Nanobody variants against an orphan protein from Pseudoalteromonadaceae

Target, the orphan protein: MSDIQFLNVDLEIESKQDIAQLVSDLGKSAMVLHYDKDETRQLARIEANIDVTSPDSAINHLCELIESCSRNALKQWLTCTKRTFDIGFQSGRNPKCFNQALHADTLLRISAIGAGIEITLYPVE

Starting nanobody, numbered sequentially along the chain: QLQLVESGGGLVQAGGSMRLSCAASRNDGILTIGWHRQAPGKQRELVAKILRGVEDYADSVKGRFTISRDNTKNTVYLQMNSLKVEDTAVYYCAAYVGTEARLYWGQGTQVTVSS

Structure prediction before any mutation:
Amino acid sequence: MSDIQFLNVDLEIESKQDIAQLVSDLGKSAMVLHYDKDETRQLARIEANIDVTSPDSAINHLCELIESCSRNALKQWLTCTKRTFDIGFQSGRNPKCFNQALHADTLLRISAIGAGIEITLYPVE
Amino acid sequence: QLQLVESGGGLVQAGGSMRLSCAASRNDGILTIGWHRQAPGKQRELVAKILRGVEDYADSVKGRFTISRDNTKNTVYLQMNSLKVEDTAVYYCAAYVGTEARLYWGQGTQVTVSS
């Protein structure tokens, strides 16, 4: 029986344009989990390359990488059709109440770079 | 403290042009600066912004509006061409100062496009 826990945040990126420079820049300080491209789109999934204990800390780290990437990478970021922080949780029976928060400053930061949020709950087996 | 002062709004005929200005009291620490607008009964929406020198536009204004920045004057401009009645709104300058984690707004300037 698993406990409820925060797993990590994955930055999910999708574009109809090239994003190779963006992925390369992010990969210098973050872990590129997946980078796939075909004739119609490019997809990437990136995770903080630091020990994260909360969604808030993970998102702030990834925001800093976007804010500081090269101008060409930032141009690619802004053309993306998907720019999403996916917050992953393991579901479970304990504790009976589990809370995680994003601070107001973090929400402003997400909005300032044009990103959104998703929440993914992984089931108990 | 960052102060933002908009100017340049007013009445214009459809198909016309208008330039808005936003004077910022300082330039350091601004990560993003740009324009939002709010029409009566509508939600405030992004019009255009500059993020670290890279311009971004709402789809509804692409090709008609141009955002630009003069760092020597700490001023951001919105050139609005081919204006439509649906562009009628209060236009707000907004800046996000990353080092403060704070969003600043101007008081807004009315743009009215008559047919």

All structures and outcomes here were predicted by computation, and none was measured in an experiment.

The first variant carried Arg52Leu in the binder's CDR2, which seemed to diminish predicted affinity greatly. Arg52 had hydrogen-bonded to the backbone of target Glu67 and Cys69 and made a backbone hydrogen bond to target Arg71. With leucine, the binder could not be placed reliably. A leucine side chain cannot donate hydrogen bonds, so the mutation probably removed a polar anchor. The starting design remained the baseline.

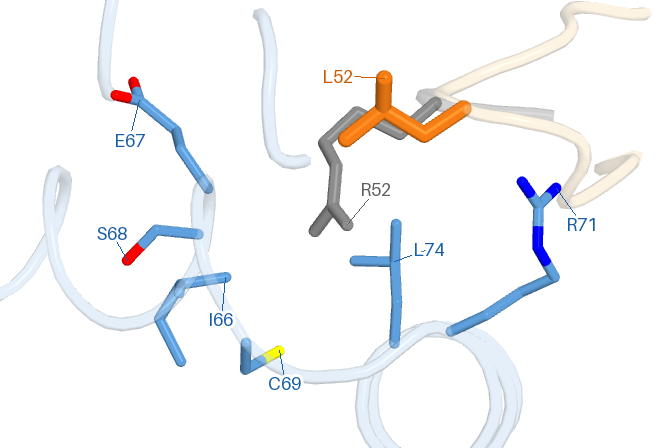
Arg52Leu laid onto the earlier pose near target Glu67, Cys69 and Arg71, with the old side chain gray, the new one orange and target residues blue. In every panel, a dashed line is a polar contact in that particular model; some don't hold up in repeat predictions, and the text doesn't count them.

When Thr32Val and Arg52Lys were introduced together, binding was predicted to improve greatly. In CDR1, Thr32 had only grazed target Ala112, whereas the similarly sized but nonpolar valine packed against it. Lys52 kept the hydrogen bond to the backbone of target Glu67, lacked arginine's bonds to Cys69 and Arg71, and lay against target Leu74, which binder Leu51 no longer contacted. Better hydrophobic packing may have helped, but neither mutation could be credited alone. Both entered the baseline.

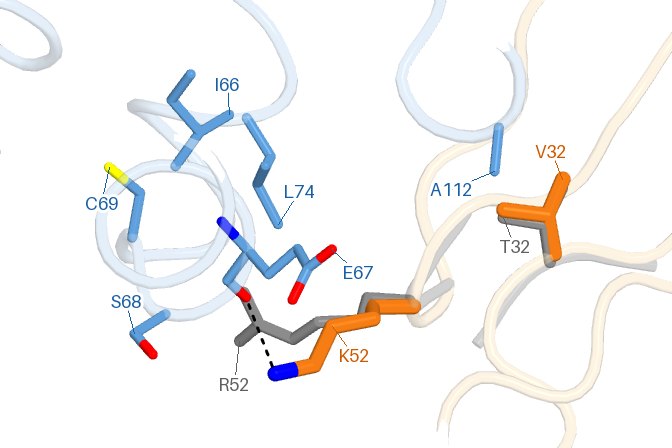
Thr32Val and Arg52Lys, with target Glu67, Cys69, Leu74 and Ala112.

It would seem that Lys52Tyr left modelled affinity far lower. Lysine had reached the backbone of target Glu67 while resting on Leu74, but the tyrosine variant gave no dependable complex. A rigid aromatic ring may have fitted poorly where a flexible chain had served. Lys52 was kept.

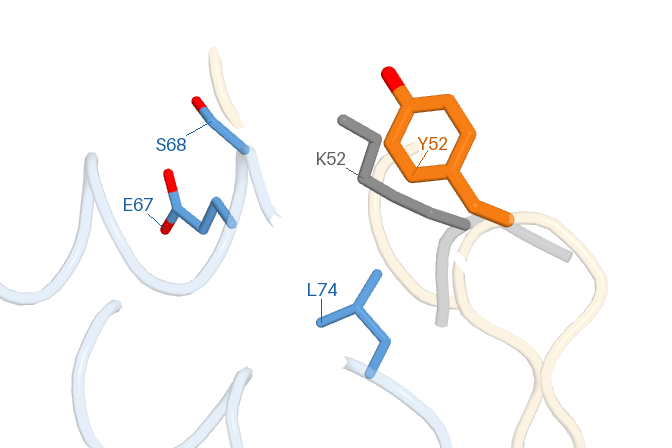
Lys52Tyr laid onto the earlier pose, with target Glu67, Ser68 and Leu74.

Swapping in Tyr96Val, in CDR3, left the nanobody a weaker predicted binder. Valine still met target Leu108 and Ala112, as tyrosine had. Elsewhere, binder Leu51 regained contact with target Leu74, while binder Lys52 lost its hydrogen bond to target Glu67. The smaller side chain may have shifted how the binder sat. The baseline was unchanged.

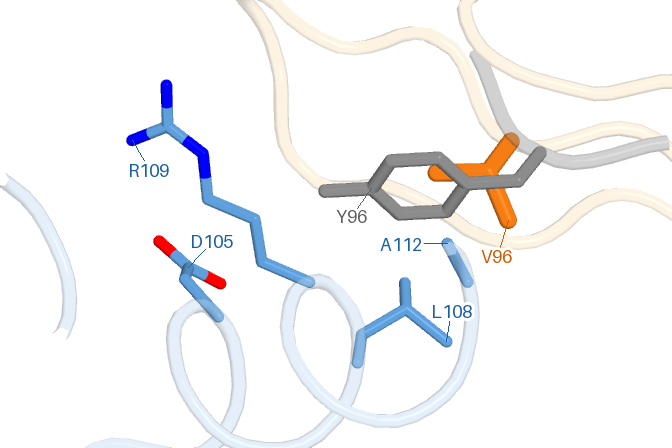
Tyr96Val, with target Asp105, Leu108, Arg109 and Ala112.

The thing to know about Leu51Phe was that it left the computed interaction about as strong as before. In CDR2, Leu51 had rested on target Leu78, and phenylalanine reached Glu67, Leu74 and Ile113 as well. There was apparently room for a ring, but the wider contact brought no clear benefit, and Leu51 stayed.

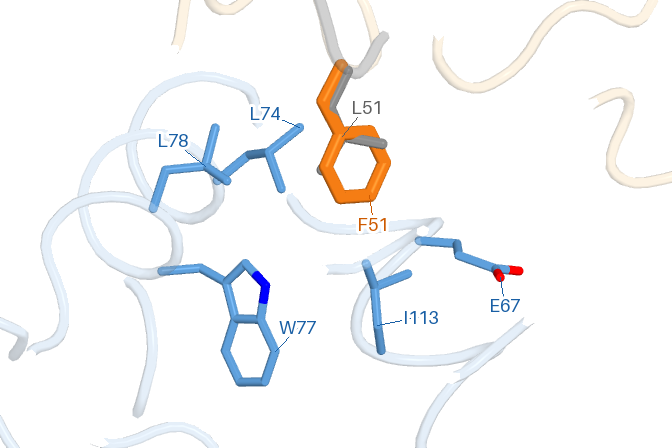
Leu51Phe, with target Glu67, Leu74, Leu78 and Ile113.

Ala101Leu, in CDR3, seemed to diminish predicted affinity. Both side chains packed against target Asp105, so the contacts did not explain the drop. One possibility was that a larger nonpolar group hindered the hydration of that carboxylate. Ala101 was retained.

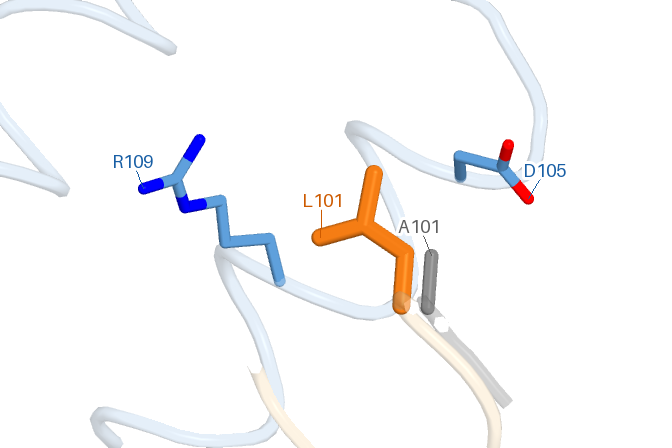
Ala101Leu, with target Asp105 and Arg109.

When Gly53Asp was introduced into CDR2, binding was predicted to improve. Glycine had offered only a backbone hydrogen bond to target Arg71. Aspartate preserved that bond, packed against the arginine and formed a salt bridge with it. Pairing a carboxylate with this positive helix residue was the likely source of the gain, and Asp53 joined the baseline.

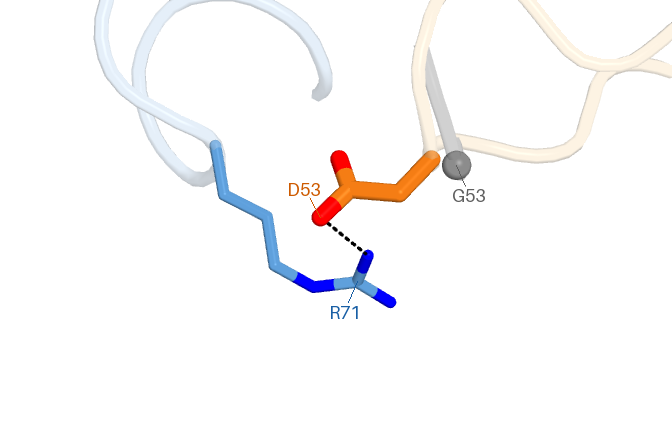
Gly53Asp, with target Arg71.

Tyr96Phe appeared to leave computed affinity far lower. Either ring lay against target Leu108, Arg109 and Ala112, so the contacts gave no reason for so large a loss. The residues differ only by tyrosine's hydroxyl, which suggested that this group mattered, although no hydrogen bond from it to the target was identified. The baseline kept Tyr96.

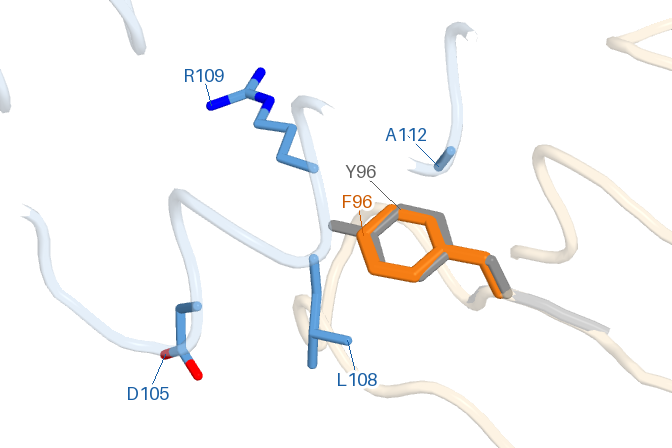
Tyr96Phe, with target Leu108, Arg109 and Ala112.

Swapping in Asp53Leu and Tyr96Ile made for a much weaker binder in the predictions. No trustworthy binding mode emerged. The pair removed both the charge that had met target Arg71 and the ring that had covered target Leu108, Arg109 and Ala112. Either loss could have contributed, and neither mutation was carried forward.

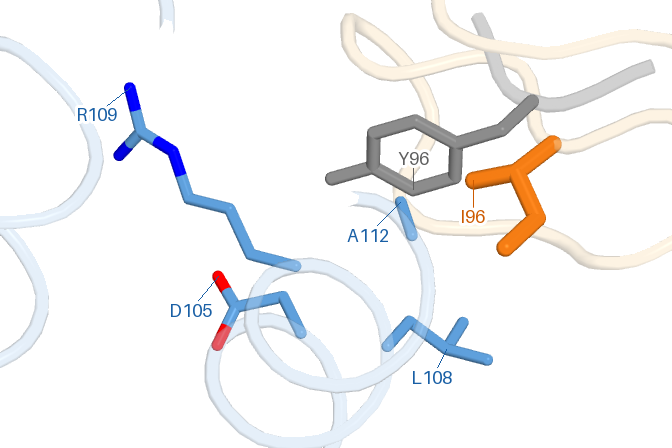
Tyr96Ile, with target Asp105, Leu108, Arg109 and Ala112.

The main point about Asp53Ile was that it greatly weakened the modelled interaction. Isoleucine retained the backbone hydrogen bond and the packing with target Arg71, but could not form the salt bridge. This supported the inference that aspartate helped through its charge more than its bulk. Asp53 stayed.

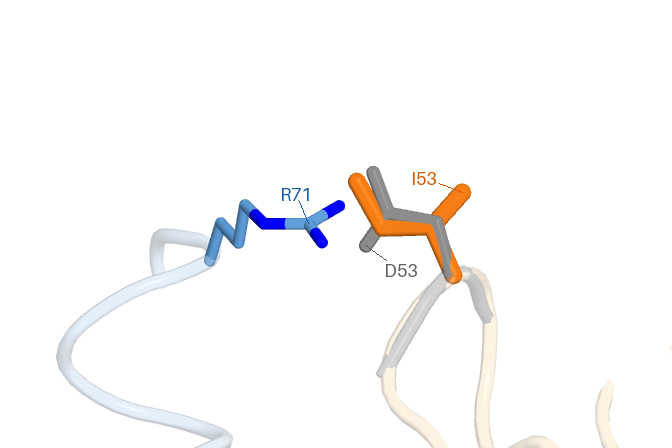
Asp53Ile, with target Arg71.

Lys52His with Asp53Glu seemed to diminish predicted affinity sharply. The baseline residues had engaged target Glu67, Leu74 and Arg71, but the variant's position was too uncertain to assign contacts. Histidine is shorter than lysine and mostly neutral, while glutamate holds its charge farther out than aspartate, so either might have disturbed the loop's fit. Both were set aside.

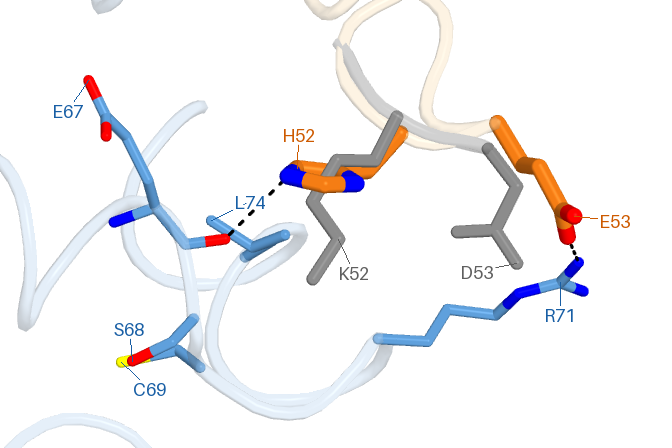
Lys52His and Asp53Glu, with target Glu67, Cys69, Arg71 and Leu74.

When Lys52Leu and Asp56Ile were introduced into CDR2, binding was predicted to weaken severely. Lys52 had bonded to the backbone of target Glu67, and Asp56 had leaned on target Leu78. The variant yielded no convincing complex. Leucine at binder position 52 had done the same alone in the starting design, so little could be concluded about Asp56Ile. The baseline stood.

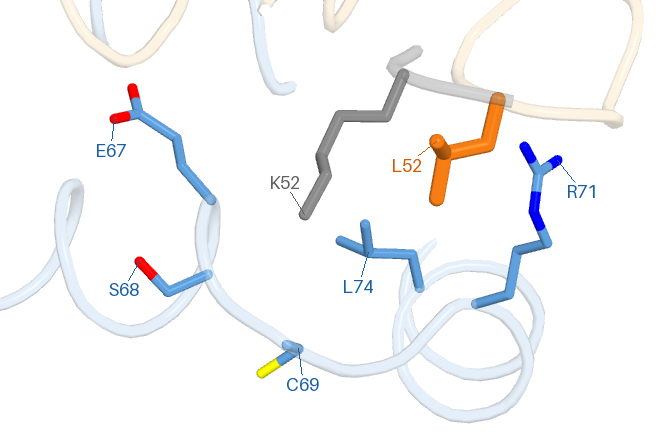
Lys52Leu, with target Glu67, Cys69, Arg71 and Leu74.

It would seem that Val32Trp and Val54Glu together left expected affinity much lower. Val32 had sat against target Ala112, and Val54 against target Arg71, Lys75 and Leu78, but the variant had no well-defined placement. Tryptophan may have been too bulky, or glutamate may have suited Leu78 poorly despite the positive charges nearby. The effects could not be separated, and both valines were kept.

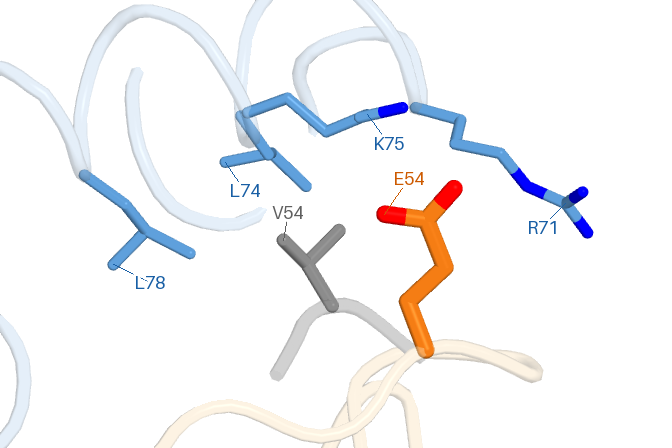
Val54Glu, with target Arg71, Leu74, Lys75 and Leu78.

Swapping in Lys52Val and Asp53Glu gave a weaker predicted binder. Val52 still touched target Leu74 but lacked the hydrogen bond to Glu67, a plausible cause of the decline. Glu53 kept the backbone hydrogen bond and salt bridge to target Arg71, though not the packing. The earlier variant with histidine beside Glu53 had fared worse, so valine appeared the better tolerated at position 52 in that setting. Neither mutation was adopted.

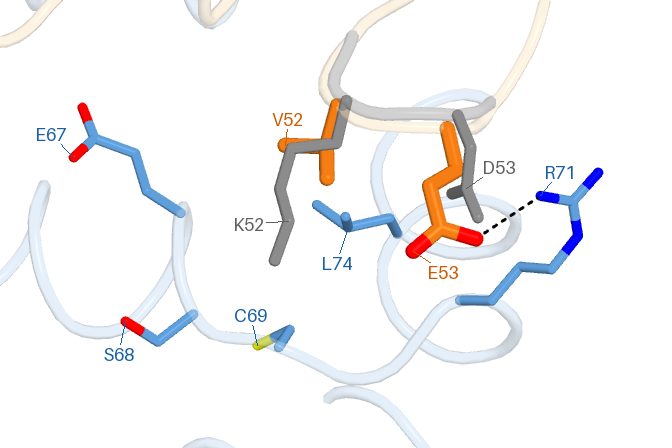
Lys52Val and Asp53Glu, with target Glu67, Arg71 and Leu74.

The thing to know about Leu31Lys, in CDR1, was that it greatly weakened the computed interaction. Leucine had packed against target Glu67. Lysine kept that contact and added salt bridges to target Glu64 and Glu67, but also came close to the positive charge of target Arg109. Meanwhile, the hydrogen bond from binder Lys52 moved from the backbone of target Glu67 to that of Cys69, and binder Leu51 picked up target Ile113. Repulsion and the cost of desolvating lysine may have outweighed the new salt bridges. Leu31 remained.

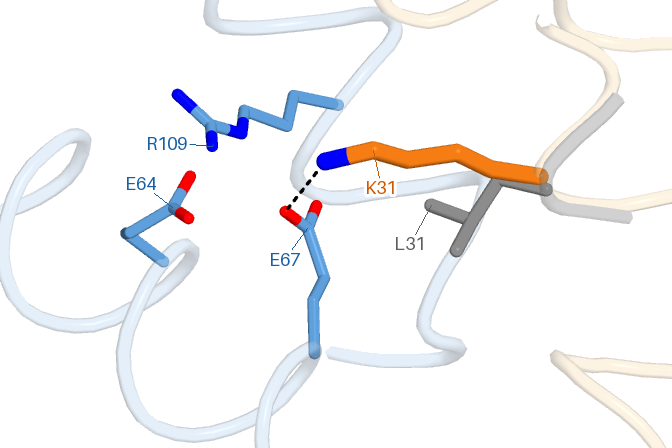
Leu31Lys, with target Glu64, Glu67 and Arg109.

When Lys52Arg and Glu55Pro were introduced, binding was predicted to improve. Arg52 hydrogen-bonded to the backbone of target Cys69 as well as Glu67 and still rested on target Leu74, which binder Leu51 also regained. Glu55 had only skirted target Leu78, and proline merely brushed Arg71 and Leu78. Arginine's additional hydrogen bonding or a stiffening of CDR2 by proline could have helped, but neither was isolated. Both mutations were kept.

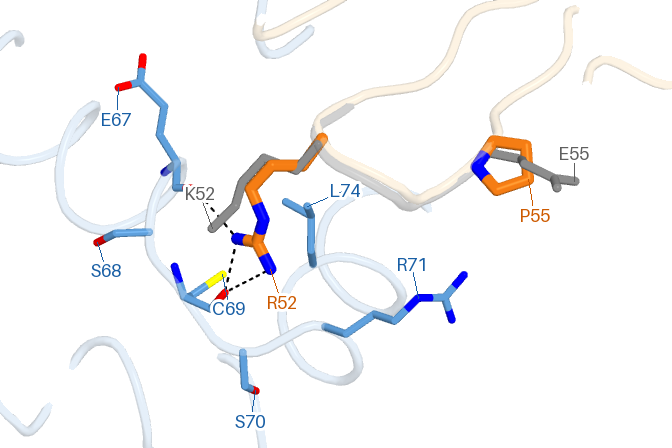
Lys52Arg and Glu55Pro, with target Glu67, Cys69, Arg71 and Leu74.

This last variant was the best overall, with a confidently modelled interface and far better predicted binding than the start. It differed from the start by Thr32Val, Gly53Asp and Glu55Pro, position 52 having returned to arginine.

Final nanobody: QLQLVESGGGLVQAGGSMRLSCAASRNDGILVIGWHRQAPGKQRELVAKILRDVPDYADSVKGRFTISRDNTKNTVYLQMNSLKVEDTAVYYCAAYVGTEARLYWGQGTQVTVSS

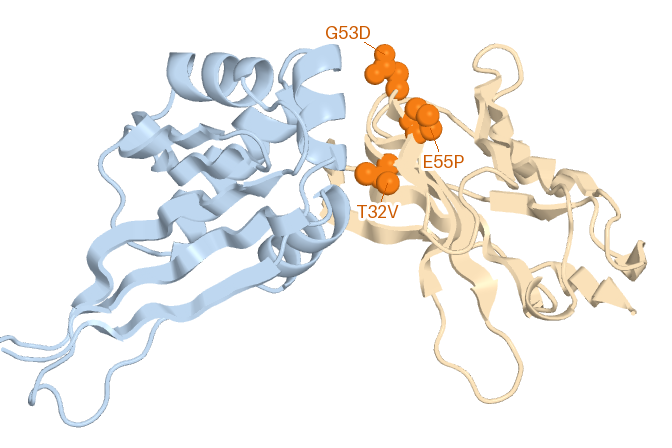
The whole final complex, with the target pale blue, the binder pale orange and side chains that differ from the start as orange spheres.

The predictions favored a binder whose CDR2 gripped the target from Glu67 to Leu78. Binder position 52 did best with a long, positive hydrogen-bond donor, arginine or lysine, reaching the target backbone at Glu67, and position 53 with an aspartate paired to target Arg71. Beside them, the binder's nonpolar Leu51 and Val54 covered target Leu74 and Leu78, with phenylalanine tolerated at 51, Asp56 adding packing and Pro55 at the margin. Against the target's helical stretch from Asp105 to Ala112, the favored binder residues were tyrosine at 96, a small alanine at 101 and valine at 32, although Val32, like Pro55, was never assessed alone.

The predictions argued against leucine or an aromatic ring at binder position 52, a hydrophobic replacement for Asp53, lysine at 31, leucine at 101, and exchanging Tyr96 even for phenylalanine. Added contacts, salt bridges included, did not by themselves ensure better predicted binding.